Interviewer: The target is the ribonuclease VapC, with this sequence: MSIYIDTSVLVAALTNEAETDRMQSWLASQNPDVLYVSDWVATEFSSALSIKLRTGQITVADRANALALFTRLSAESFQILPVTTQQFRAAARFSDQYTLGLRAGDALHLAVCADHGATLCTLDKRLAEAGPNIGINTKLL

The starting minibinder has this sequence: GLSPGEREEREEEESRRKHLILRMNLKTLQAFRLITAFLRENGYGIPITEEDVKRFLRGYLEQYFSPEEIQEEILDILTSWAYSLVESAKQ

Structure prediction before any mutation:
Amino acid sequence: MSIYIDTSVLVAALTNEAETDRMQSWLASQNPDVLYVSDWVATEFSSALSIKLRTGQITVADRANALALFTRLSAESFQILPVTTQQFRAAARFSDQYTLGLRAGDALHLAVCADHGATLCTLDKRLAEAGPNIGINTKLL
Amino acid sequence: GLSPGEREEREEEESRRKHLILRMNLKTLQAFRLITAFLRENGYGIPITEEDVKRFLRGYLEQYFSPEEIQEEILDILTSWAYSLVESAKQ
């Protein structure tokens, strides 16, 4: 079974948050052959770390280390999926379902998952609840 | 070429190796955070060599992995990585 992890999982695992130990343990239990991220996750991860730096939640060194660790895990353990024009268009269609409350970035995660038949694993309760309504399997971690 | 059985066995071994590497990378991150916390409490002026990092990392990993899983080649790679993270954290 292929699983796709969103940015929330990696931010928790690779920085210092309440869920850090739990997310590291969960990641360590996964089969890396079917453990996916996407290029969109890389963008969101970098953005999330910049926000944490600007708000004083992490130091410059903490940010540099988290970015380096993401790069190493991506090269050695994760499968990285490209994001296609078709997936952007699918994400727009998912976002048209206004009752789901999807943010644009979350809709893109769902579009990547749809194309690959992957289960979306996330710490975001709203995203985990929205996926099944458009036929995408999710798991709230 | 490999027979179907040999190919399947090689693929299973490669999968186990990738899983082991993932687990070791995550534990190495935890070891790095412990070293950095120690240095923060005692001042970054304390000299920490790459060999010091290797010794600590081996001891930490041995709590979670068998000696057979902790191959010296892998440990050297992880040590180099952890040492660079420790040096970066001093800045």

Designer: The structures are predictions, and every binding outcome is computed from their interfaces rather than measured.

Interviewer: What does Leu22→Val, in the binder's first helix, do to the starting design?

Designer: It is expected to reduce affinity, so the starting design remains the baseline for comparison. Leu22 rests against the target's Ser77, whereas the mutant cannot be placed reliably on the target. Valine is shorter and branches close to the backbone, so it may both fall short of that surface and suit the helix less well.

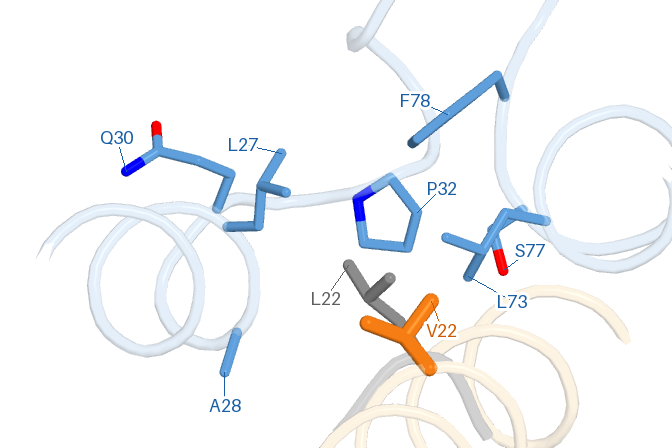
Binder mutation Leu22→Val, with the old side chain in gray, the new one in orange, and target residues including Pro32, Leu73 and Ser77 in blue. Dashes in these pictures mark polar contacts in a single prediction; a bond that most other predictions lack is treated as absent in the text.

Interviewer: What about Arg23→Pro, one position along?

Designer: Predicted affinity decreases, and arginine stays. Arg23 lies against the target's Ala28, but with proline no dependable binding arrangement emerges. Proline lacks the backbone amide hydrogen that a helix needs for its hydrogen bonding, so it probably distorts the helix that supplies most of the interface.

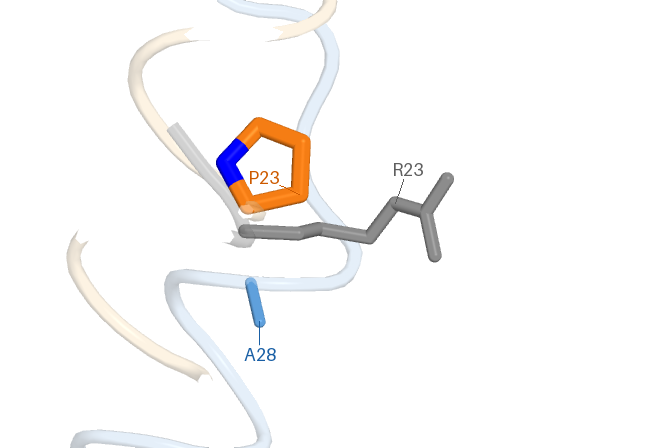
Binder mutation Arg23→Pro beside the target's Ala28.

Interviewer: How does His19→Asn, in the same helix, fare?

Designer: Predicted affinity is about the same, so the baseline stands. His19 hydrogen-bonds to the backbone of the target's Ala28 and leans on its Pro32. Asparagine keeps both contacts and adds a bond to the backbone of target Gln30, while binder Asn25 comes against target Leu69. The extra bond may count for little because it replaces bonds to water.

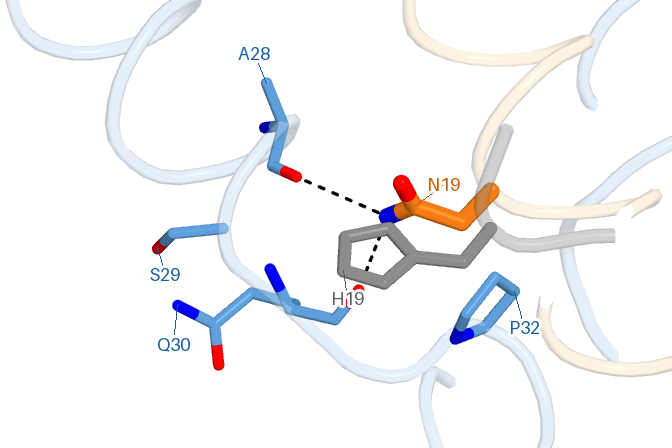
Binder mutation His19→Asn with the target's Ala28, Ser29, Gln30 and Pro32.

Interviewer: And Phe32→Ile, farther along that helix?

Designer: No real change in affinity is expected, and the mutation is not adopted here. Phe32 sits against the target's Asn65, which the smaller isoleucine only grazes. That suggests the ring's contact with this polar residue contributes little overall.

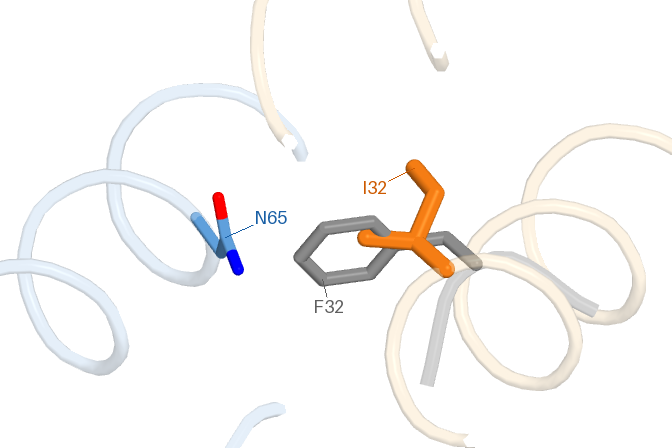
Binder mutation Phe32→Ile next to the target's Asn65.

Interviewer: What happens with Ile21→Glu, also in the first helix?

Designer: Predicted affinity decreases sharply, so isoleucine is retained. Ile21 nestles against the target's Glu76, and the mutant has no trustworthy bound structure. A likely explanation is that glutamate gives up nonpolar packing while bringing one negative charge close to another.

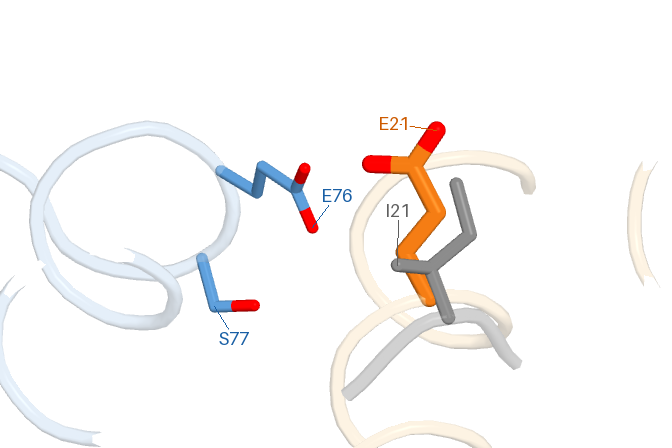
Binder mutation Ile21→Glu with the target's Glu76 and Ser77.

Interviewer: In the binder's third helix, what is the effect of Trp81→Ile?

Designer: The mutation is expected to reduce affinity and is set aside. Trp81 spreads its rings over the target's Leu69 and Arg72. The mutant's placement is too uncertain to describe new contacts, but isoleucine probably cannot cover both a leucine and the long arginine side chain as a broad aromatic face does.

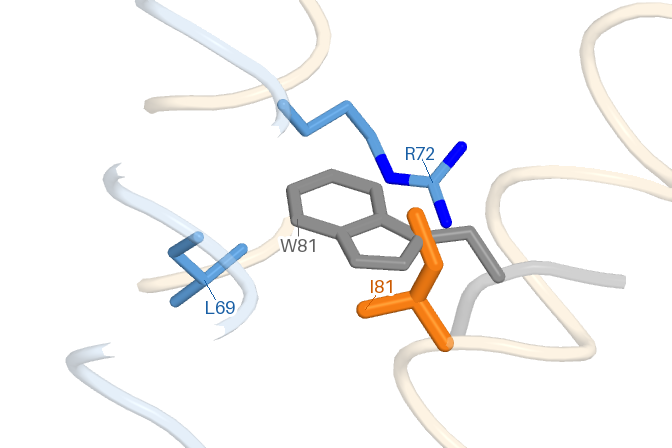
Binder mutation Trp81→Ile near the target's Leu69 and Arg72.

Interviewer: How about Leu78→Glu, about one helical turn away?

Designer: Predicted affinity holds roughly steady, and the baseline keeps leucine. Leu78 only brushes the target's Arg72, whereas glutamate forms a salt bridge with it. Pairing charges means partly stripping them of water, and that cost may cancel the attraction.

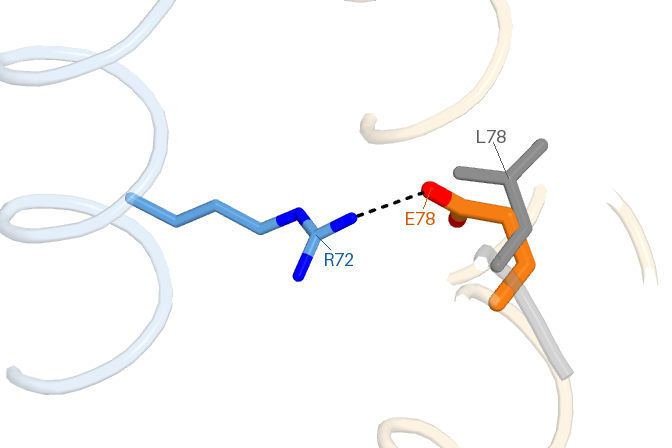
Binder mutation Leu78→Glu alongside the target's Arg72.

Interviewer: Back in the first helix, what does Leu29→Phe do?

Designer: It is expected to enhance affinity, and this mutant becomes the baseline. Leu29 contacts the target's Leu14 and Leu69; phenylalanine keeps Leu69 and meets Asn65 in place of Leu14. Elsewhere, binder Leu22 gains contact with target Pro32. The larger ring plausibly fills this partly hydrophobic patch more completely.

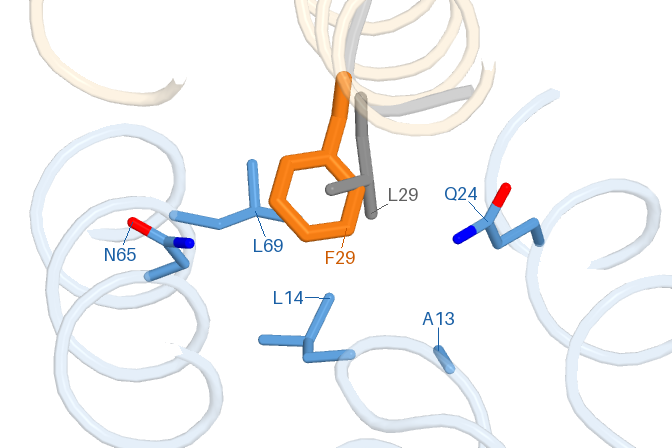
Binder mutation Leu29→Phe among target residues including Leu14, Asn65 and Leu69.

Interviewer: With Phe29 in the binder, what comes of Phe32→Ile?

Designer: Predicted affinity increases, so Ile32 joins the baseline. As before, packing against the target's Asn65 dwindles to a light touch. This time, however, binder Phe29 reaches target Leu14, binder His19 meets target Ser29, and binder Leu85 meets target Ala68, although binder Arg33 loses a hydrogen bond to target Asn16.

Binder positions 29 and 32 are about a turn apart, so removing one ring may give the other room to settle. The same mutation is neutral beside Leu29, which shows how much an outcome can depend on the neighbors.

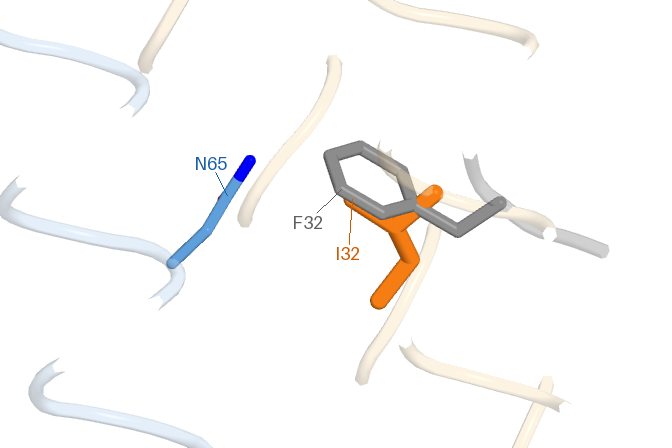
Binder mutation Phe32→Ile shown with the target's Asn65.

Interviewer: What about Arg33→Asn, at the adjacent binder position?

Designer: A large increase in affinity is predicted, and Asn33 is carried forward with Phe29 and Ile32. Arg33 only skims the target's Thr15, Asn16, Thr20 and Gln24. Asparagine instead hydrogen-bonds to target Asn65, which also gains a bond from binder Thr36, while binder Phe29 adds contact with target Ala66. A short amide seems to support a compact polar network that the long, flexible arginine does not.

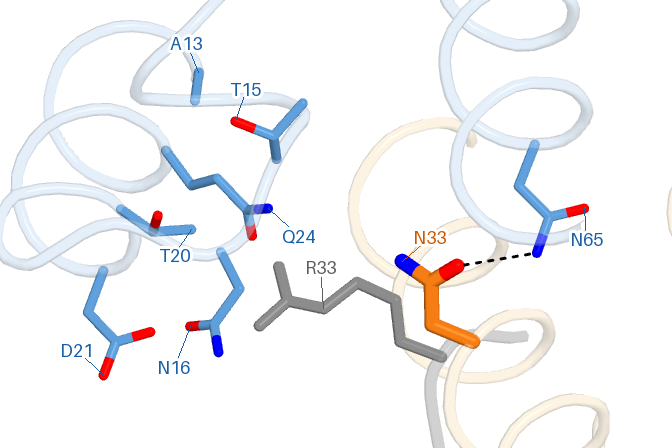
Binder mutation Arg33→Asn with target residues including Thr15, Asn16, Thr20, Gln24 and Asn65.

Interviewer: How does Trp81→Phe, in the third helix, compare with that baseline?

Designer: Expected affinity is essentially unchanged, so tryptophan stays. Phenylalanine keeps the contact with the target's Arg72 and trades its Leu69 for Ala68. Taken with the isoleucine mutant on the earlier baseline, this suggests that an aromatic face matters more here than tryptophan in particular.

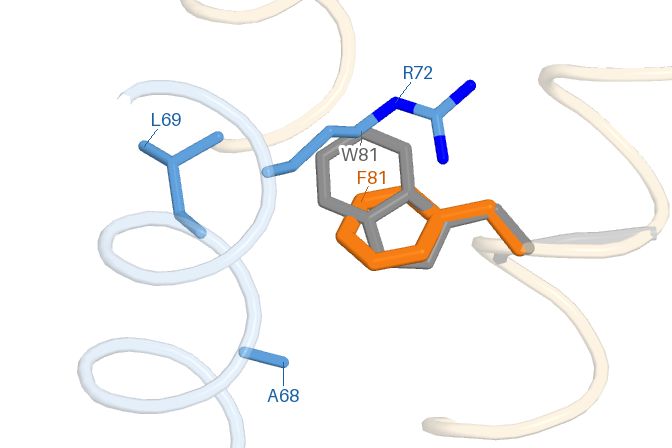
Binder mutation Trp81→Phe beside the target's Ala68, Leu69 and Arg72.

Interviewer: And Leu85→Glu, a turn farther on?

Designer: That is expected to reduce affinity, and it is not kept. Leu85 fits against the target's Asn65 and Ala68, while glutamate makes only glancing contact with those two and Ala64. Binder Ile32 gains packing against target Asn65, but binder Thr36 loses its bond to that residue, and binder Phe29 loses target Ala66. A charged group probably suits this alanine-lined surface poorly and unsettles the contacts nearby.

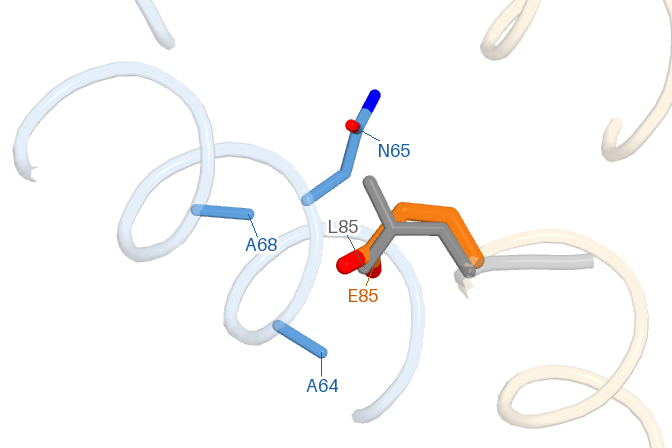
Binder mutation Leu85→Glu near the target's Ala64, Asn65 and Ala68.

Interviewer: What follows from Thr36→Val, in the first helix?

Designer: Predicted affinity decreases, leaving the baseline as it is. Thr36 hydrogen-bonds to the target's Asn65, whereas valine merely grazes its Ala61. Binder His19 also loses contact with target Ser29. Valine has nearly the shape of threonine, with a methyl in place of the hydroxyl, so the comparison points to that hydrogen bond as useful.

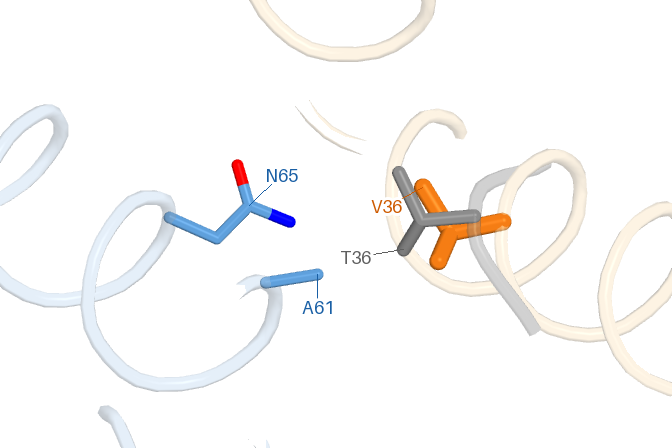
Binder mutation Thr36→Val with the target's Ala61 and Asn65.

Interviewer: What does Pro67→Glu do, in a loop of the binder?

Designer: It makes no appreciable difference to predicted affinity, and proline remains. Neither residue keeps up any contact with the target, and the loop appears to tolerate the added charge and flexibility.

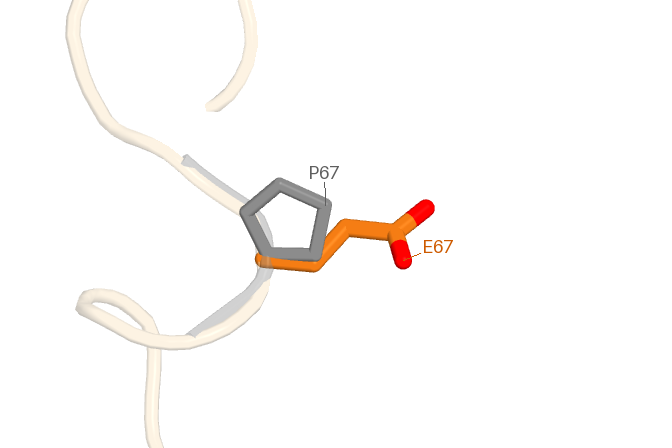
Binder mutation Pro67→Glu, with no target residue near enough to be drawn.

Interviewer: How does His19→Gln, in the first helix, turn out?

Designer: Affinity is expected to stay about level, so the baseline keeps histidine. His19 bonds to the backbone of the target's Ala28 and rests on its Ser29 and Pro32. Glutamine bonds instead to the backbone of target Ser29 and Gln30, and binder Ser15 gains a bond to target Asn31. As with asparagine, this stretch of target backbone seems to accept several polar partners.

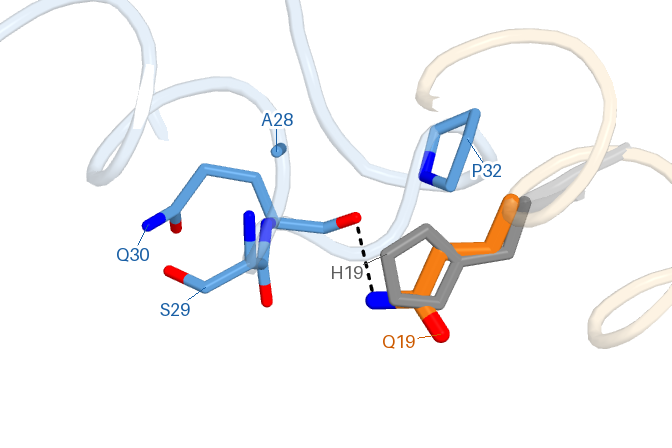
Binder mutation His19→Gln beside the target's Ala28, Ser29, Gln30 and Pro32.

Interviewer: What about Leu85→His, in the third helix?

Designer: It is expected to reduce affinity greatly, so leucine stays. Histidine still lies against the target's Asn65 but shifts from its Ala68 to Ala64. Along the binder's first helix, His19, Asn25 and Phe29 lose packing against the target's Ser29, Arg72 and Ala66, respectively. Such scattered losses suggest that the rigid, polar ring changes how the whole binder sits.

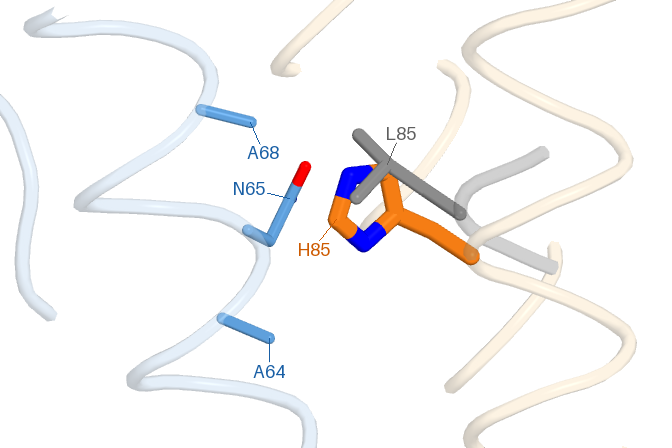
Binder mutation Leu85→His with the target's Ala64, Asn65 and Ala68.

Interviewer: Which design ranks highest overall?

Designer: The mutant with Leu29→Phe + Phe32→Ile + Arg33→Asn, whose predicted affinity is far above that of the starting design and whose interface is modelled with confidence. Its sequence is: GLSPGEREEREEEESRRKHLILRMNLKTFQAINLITAFLRENGYGIPITEEDVKRFLRGYLEQYFSPEEIQEEILDILTSWAYSLVESAKQ

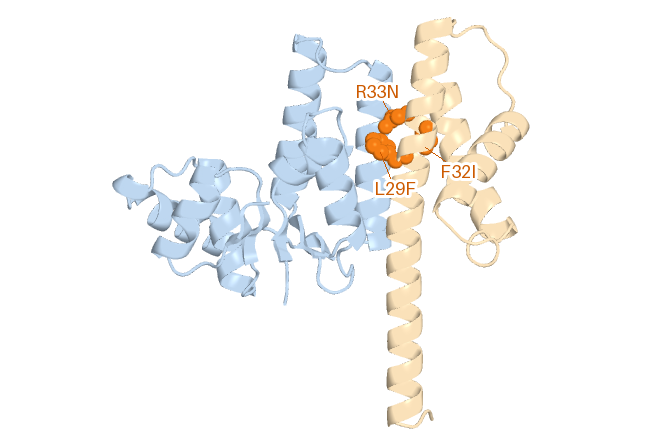
The whole final complex, with the target in pale blue, the binder in pale orange and the side chains that differ from the start as orange spheres.

Interviewer: What does this target want from a binder?

Designer: The predictions favor an interface carried mainly by the binder's first helix. An aromatic residue at position 29 covers the target's Leu14, Asn65, Ala66 and Leu69, and does better with isoleucine than with another phenylalanine at 32. Short polar side chains at 33 and 36, asparagine and threonine, hydrogen-bond to target Asn65.

Earlier in that helix, the predictions favor isoleucine at 21 against target Glu76 and leucine at 22 against target Pro32 and Ser77, while position 19 accepts histidine, asparagine or glutamine. The third helix does best with an aromatic ring at 81, over target Arg72, and leucine at 85, against target Asn65 and Ala68.

Other modelled contacts are untested by mutation. Binder Ser15 and Lys18 engage target Asp33, binder Asn25 bonds to target Arg72 and Glu76, binder Leu26 rests on target Leu27 and Ala28, and binder Gln30 bonds to target Gln24.

In the binder, the predictions weigh most heavily against glutamate at 21 and histidine at 85. They also disfavor proline at 23, valine at 22 or 36, isoleucine at 81 and glutamate at 85.